User: The target is a pathogenicity island protein from Staphylococcus, or possibly one domain of it.

Target sequence: MSDKYVQIMPAPNNLYAIYEDEGEEIESRIVMFALSEDGDITMLDMDKNGWLDEAITACNFKRVEYR

Starting minibinder, 87 residues: GPAADARRRRVLRRIRAILRKMPAGVLFEAGPVDPDRRRLLEQLERHLEQIIAIAEDELAREPDDYLEHKLEKYQSDLAWARRKLAQ

The two are predicted to dock like this:
Amino acid sequence: MSDKYVQIMPAPNNLYAIYEDEGEEIESRIVMFALSEDGDITMLDMDKNGWLDEAITACNFKRVEYR
Amino acid sequence: GPAADARRRRVLRRIRAILRKMPAGVLFEAGPVDPDRRRLLEQLERHLEQIIAIAEDELAREPDDYLEHKLEKYQSDLAWARRKLAQ
């Protein structure tokens, strides 16, 4: 939210970030794609507290899935 | 502001670079800690300490709610890794 991205766009409603939690995979819907000033494209999900997070900055991130 | 946003982005890019050296998702699995997994968990511990230091150094310069949020998650990950290594 407070990050300045050059461009953001909504993600499809069936795209999920998959994380590892003690032998269980947990999912979180990816809500946006964002382009940064550096040319990097990233995926944002929303955690249970309402933070928009870049999925790949979580240590327990595994992959993205379509559902 | 704009300057703070730019610093936060640079900090996050440094953090992403560290995380790319060691894609750690699989290390958060349940189960026994064999010697190979132990070595990787020790690397994870060192990388998390580095990430936390980077984040803490920036927060000492300027408060940032998002970076505080990320720091809390990394601190939780570090505590988890240390618990696994103590097994």
């Amino acid at each position: 939210m407070s990050d300045k991205y050059v461009q953001i766009m909504p993600a499809p409603n069936n795209l999920y970030a998959i994380y590892e939690d003690e032998g269980e995979e947990i999912e979180s819907r990816i809500v946006m794609f964002a382009l940064s000033e550096d040319g990097d494209i990233t995926m944002l999900d929303m955690d249970k507290n309402g933070w928009l997070d870049e999925a790949i900055t979580a240590c327990n991130f595994k992959r993205v899935e379509y559902r | 502001g704009p300057a703070a946003d730019a610093r936060r982005r640079r900090v996050l890019r440094r953090i992403r670079a560290i995380l790319r050296k060691m894609p750690a998702g699989v290390l958060f699995e349940a189960g026994p800690v064999d010697p190979d997994r132990r070595r990787l968990l020790e690397q994870l511990e060192r990388h998390l300490e580095q990430i936390i230091a980077i984040a803490e150094d920036e927060l000492a310069r300027e408060p940032d709610d998002y970076l505080e949020h990320k720091l809390e998650k990394y601190q939780s990950d570090l505590a988890w890794a240390r618990r696994k290594l103590a097994q």

What is the site like?

Reply: It combines acidic strand residues, including target D53 and E54, with W51 and the stretch from I56 to N60. Mainly the binder's first and third helices face it. All structures and binding effects here are computed predictions, so experiments might show otherwise.

User: What happens with binder edits P to R at position 23, E to A at 72 and D to N at 77?

Reply: They are predicted to weaken binding. Of the original residues, only D77 even grazes the target, at C59. The variant has no reliable pose, so contacts cannot explain the loss.

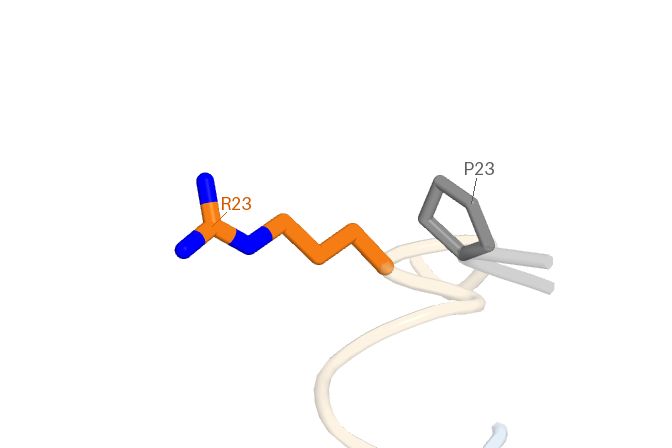
P to R at position 23, old side chain gray and new orange, with no target residue (blue elsewhere) near enough to draw. In every panel, a dashed line is a polar contact in that particular model; the description keeps to bonds found in a majority of the models.

User: And P to R at position 23 with Q to E at 50 and D to E at 57?

Reply: This brings a large predicted gain and becomes the baseline. In helix 1, P23 has no lasting contact, whereas R23 hydrogen-bonds to the backbone of target I56 and A58 and rests against I56 and F61. The pose also shifts. Positions 50 and 57 in helix 2 stay off the interface, making arginine the likely contributor, though this variant does not isolate it.

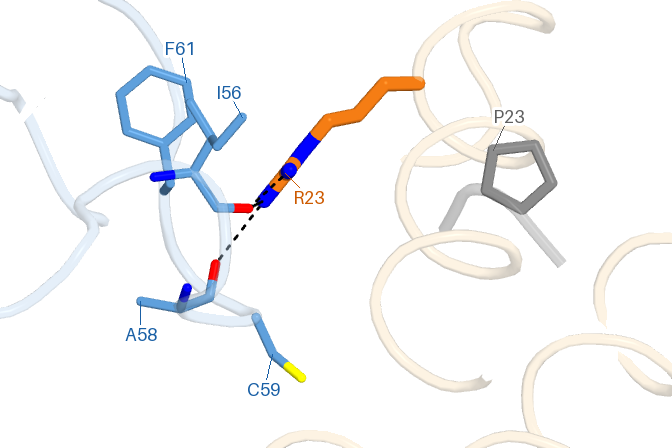
P to R at position 23 near target I56, A58 and F61, with the old binder overlaid on the new pose.

User: What about D to E at position 5?

Reply: It scores below the baseline. D5 in helix 1 brushes target S2, while the longer glutamate finds no stable partner. So faint a contact explains little.

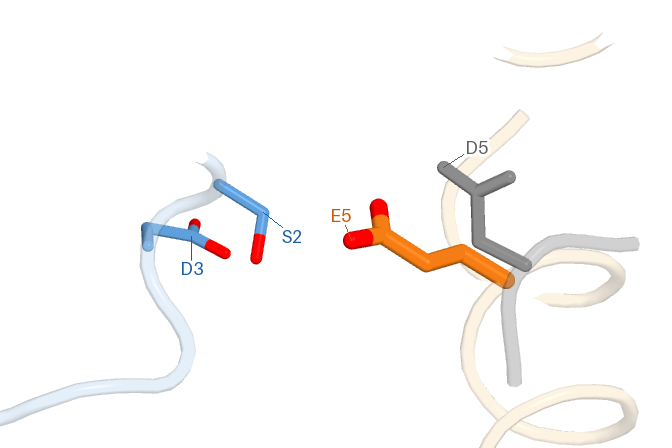
D to E at position 5, beside target S2 and D3.

User: R to M at position 23?

Reply: Binding is predicted to weaken sharply, and the pose becomes uncertain. Methionine offers a long nonpolar chain but cannot donate arginine's hydrogen bonds to the backbone of target I56 and A58, suggesting those bonds matter.

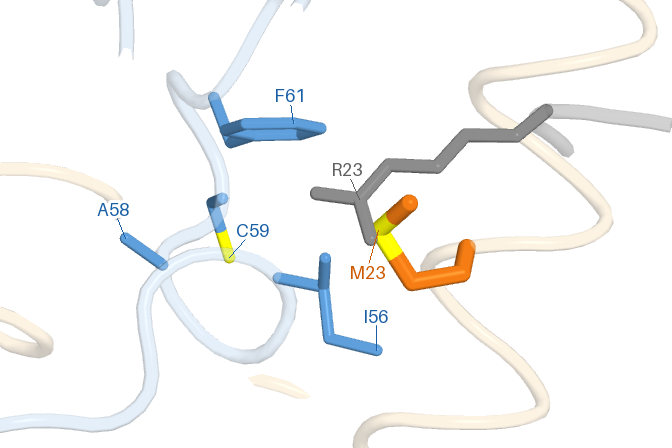
R to M at position 23, overlaid on the baseline pose near target I56, A58 and F61.

User: How does W to L at position 80 fare?

Reply: This is expected to be a much weaker binder. W80 in helix 3 lies against target C59 and N60, which the smaller leucine apparently cannot reach. The pose moves, and binder R23 loses its hydrogen bonds too.

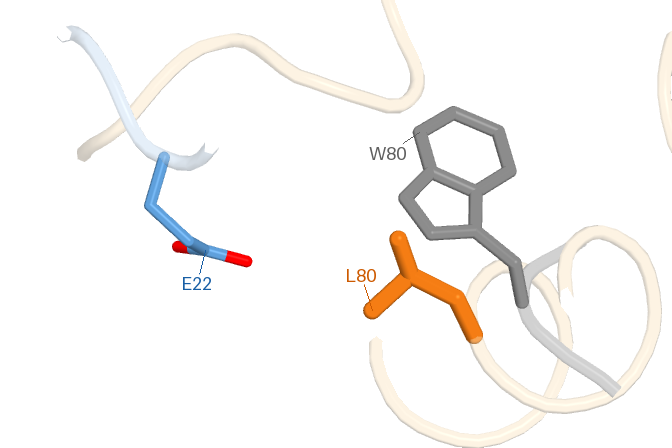
W to L at position 80 near target E22, with the old binder overlaid on the new pose.

User: K to R at position 70?

Reply: That gives a predicted loss. Either side chain forms a salt bridge from helix 3 to target D53, so the contacts leave the preference for lysine unexplained.

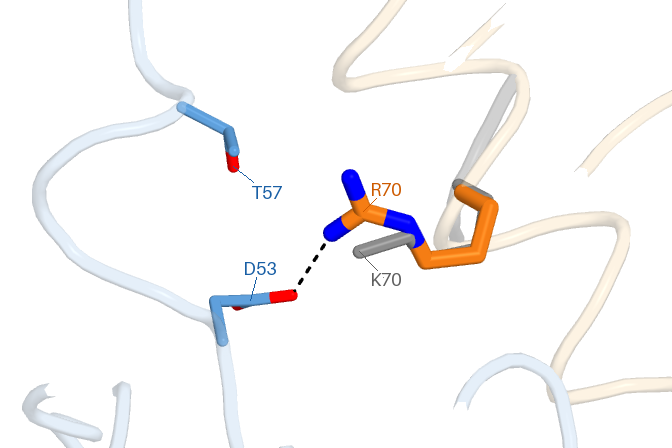
K to R at position 70, beside target D53 and T57.

User: What of R to G at position 23, L to Y at 44 and D to Q at 77?

Reply: The variant scores far below the baseline and cannot be placed reliably. It replaces binder R23 along with L44 and D77, which both touch target C59, so no single edit can be blamed.

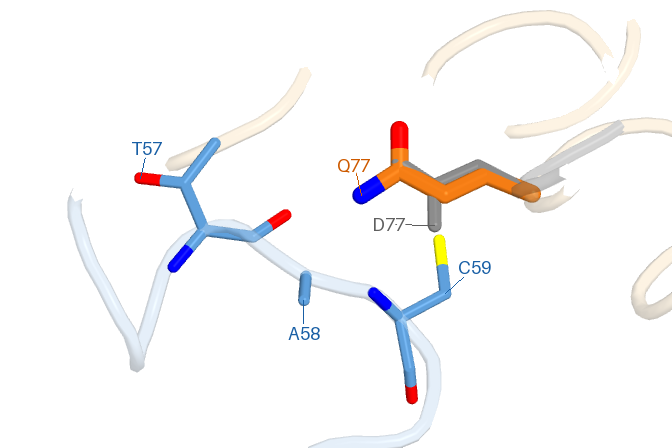
D to Q at position 77, overlaid on the baseline pose near target T57, A58 and C59.

User: D to R at position 77, alone?

Reply: It is predicted to bind far worse, with no dependable pose. D77 in helix 3 hydrogen-bonds to the backbone of target C59, and long, positive arginine probably cannot reproduce that geometry.

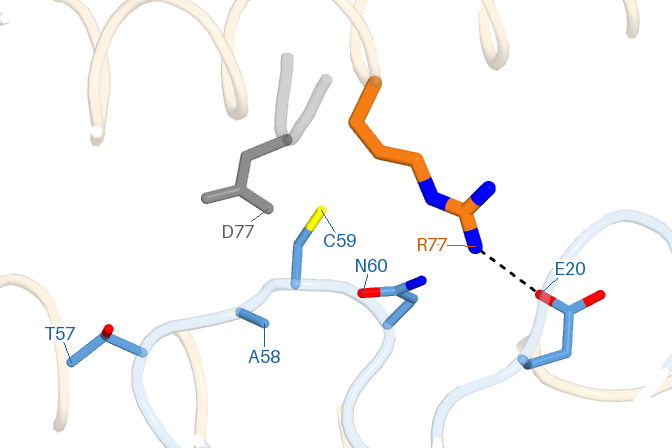
D to R at position 77, near target E20, C59 and N60.

User: R to L at position 23, L to S at 44 and H to Y at 69?

Reply: Together they cause a large predicted loss, leaving the pose unresolved. In the baseline, binder H69 touches target W51 and hydrogen-bonds to D53. Disturbing that may add to the cost of replacing binder R23 and L44.

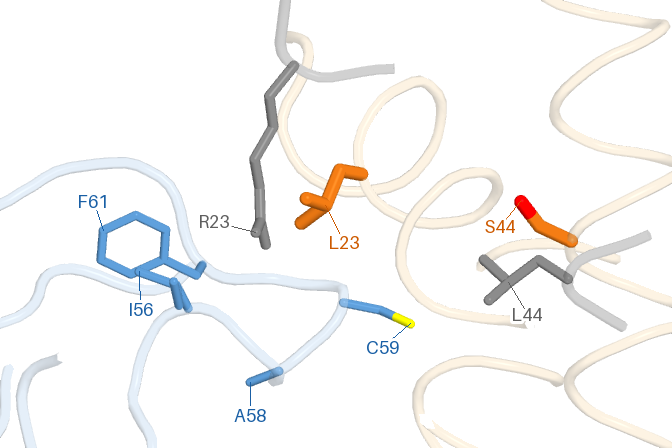
R to L at position 23 and L to S at 44, overlaid on the baseline pose near target I56, C59 and F61.

User: How about R to P at position 23, Y to R at 66 and W to M at 80?

Reply: A much weaker binder is expected, with no trustworthy placement. R23's hydrogen-bonding group is gone, as are the rings of binder Y66, against target M1, S2 and W51, and binder W80, against C59 and N60. Any could matter.

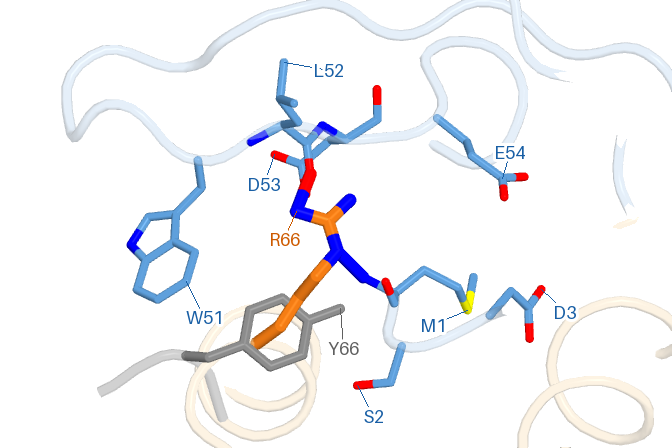
Y to R at position 66, near target M1, S2 and W51.

User: R to N at position 8?

Reply: This edit is predicted to weaken binding. R8 in helix 1 only skims target S2, and asparagine holds no contact. Binder R16 and K73 gain contacts with target T57, so the cause is unclear.

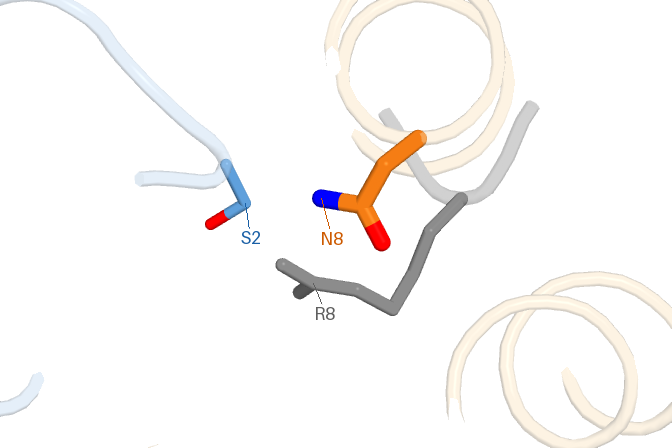
R to N at position 8, beside target S2.

User: And R to Y at position 8, R to L at 9 and L to I at 44?

Reply: The combination scores below the baseline. Y8 settles against target M1, but L9 loses arginine's hydrogen bond to the target S2 backbone, and I44 keeps only light contact with target C59. Removing positive charges near an acidic target may also hurt.

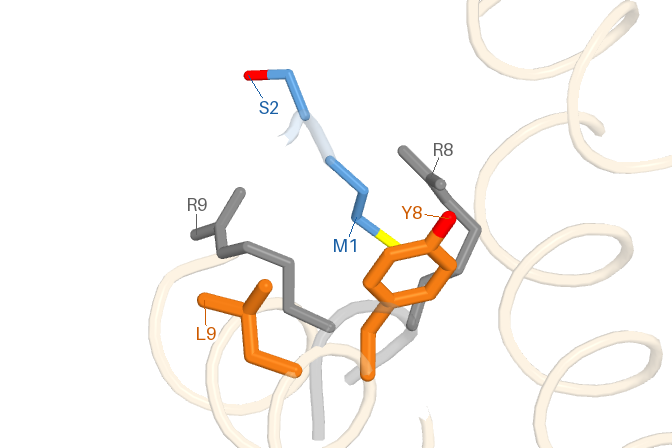
R to Y at position 8 and R to L at 9, beside target M1 and S2.

User: What does D to Q at position 77 do by itself?

Reply: It is predicted to weaken binding greatly, and no clear pose emerges. Glutamine can hydrogen-bond, but its extra carbon may misplace the polar group that meets target C59.

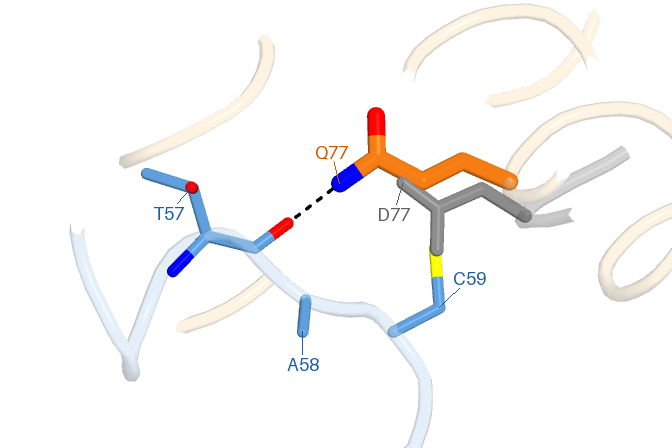
D to Q at position 77, beside target T57, A58 and C59.

User: D to E at position 77?

Reply: The predicted loss is large. Glutamate keeps the charge and the backbone bond to target C59, and also touches A58. The contacts do not explain this, though the longer chain might be strained.

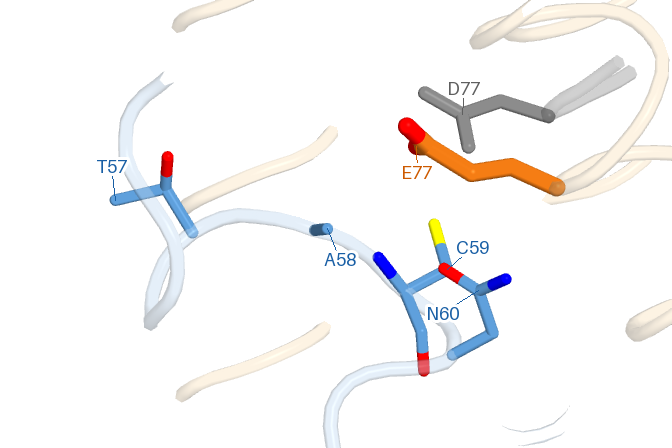
D to E at position 77, beside target A58 and C59.

User: D to N at position 77?

Reply: This variant is predicted to bind better and becomes the baseline. Asparagine keeps aspartate's size and its bond to target C59, while adding a hydrogen bond to the T57 backbone. Its amide can donate to a backbone carbonyl, as aspartate cannot, which plausibly explains the gain. Binder K73 also gains a salt bridge to target D53, while binder L44 leaves C59.

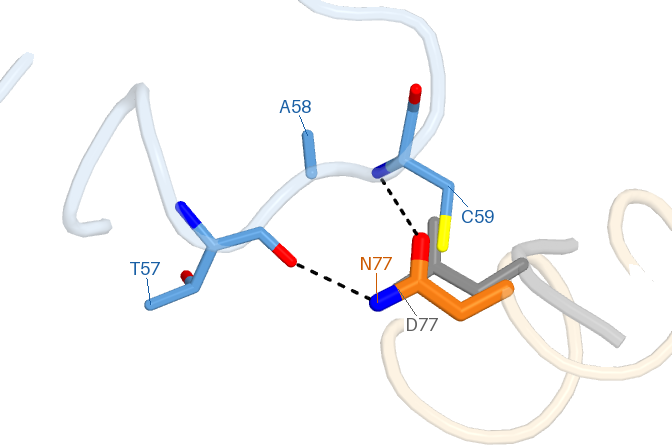
D to N at position 77, beside target T57, A58 and C59.

User: Y to Q at position 66, K to R at 70 and W to S at 80?

Reply: That scores far below the new baseline, with an uncertain pose. It removes the rings lying against target W51 and C59 and alters the partner of target D53. The separate costs cannot be untangled.

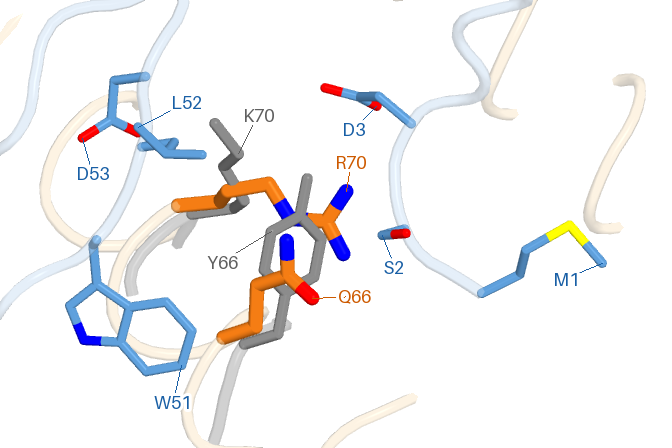
Y to Q at position 66 and K to R at 70, overlaid on the baseline pose near target W51 and D53.

User: N to Y at position 77?

Reply: Tyrosine is predicted to bind worse. Its ring contacts target A58 and C59, but the backbone bonds to T57 and C59 disappear. Packing seems to compensate only partly.

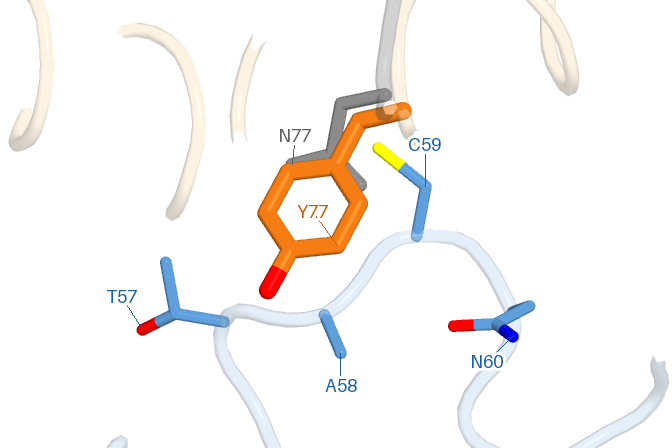
N to Y at position 77, beside target T57, A58 and C59.

User: What about R to H at position 20, H to Y at 69 and K to S at 70?

Reply: A large loss is predicted, without a reliable pose. Binder R20 merely grazes target D40, whereas H69 and K70 both engage target D53, so disruption there is the likelier cause.

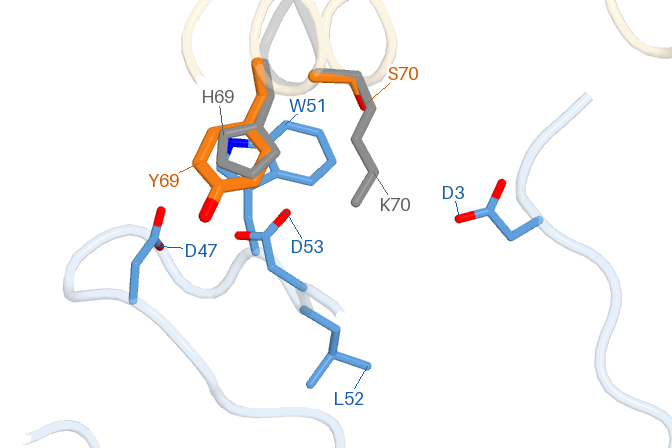
H to Y at position 69 and K to S at 70, overlaid on the baseline pose near target W51 and D53.

User: K to Y at position 70?

Reply: This is expected to be a far weaker binder. Neutral tyrosine only brushes target L52 and D53, and losing lysine's salt bridge probably contributes. Binder Y66 also slips off target S2.

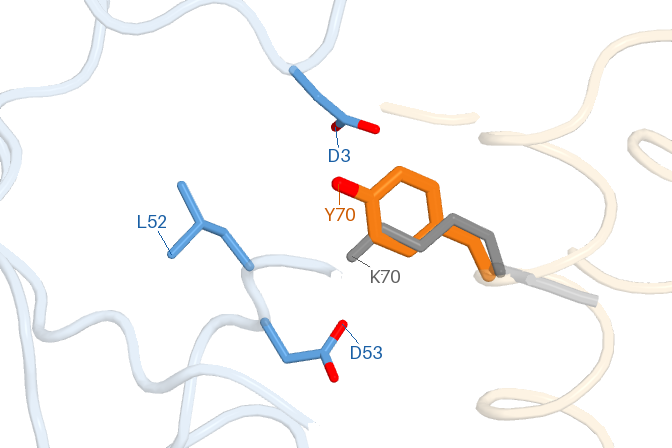
K to Y at position 70, near target D3, L52 and D53.

User: Which design comes out best overall?

Reply: The one carrying R23, E50, E57 and N77. It is predicted to bind far better than the starting design, with a confidently modelled interface.

Final sequence: GPAADARRRRVLRRIRAILRKMRAGVLFEAGPVDPDRRRLLEQLERHLEEIIAIAEEELAREPDDYLEHKLEKYQSNLAWARRKLAQ

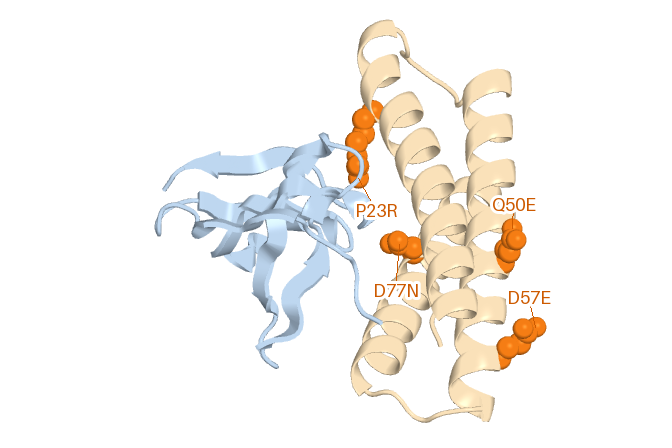
The final complex, with the target pale blue, the binder pale orange and side chains changed from the start as orange spheres.

User: What does this target want from a binder?

Reply: The predictions favor hydrogen bonds to the target backbone from I56 to C59, supplied by arginine at binder position 23 and asparagine at 77, with tryptophan at 80 covering target C59 and N60. Context matters, since R23 and N77 give a predicted loss when combined with A72 in the starting design.

They also favor lysine at binder position 70 for target D53, which binder H69 and K73 contact too. Binder Y66 lies against target W51 and binder R16 pairs with target E54, though neither is edited alone.

The predictions argue against methionine at 23, leucine at 80, arginine or tyrosine at 70, and longer side chains at 77. Even edits that preserve charge, at 5, 70 and 77, are predicted to weaken binding.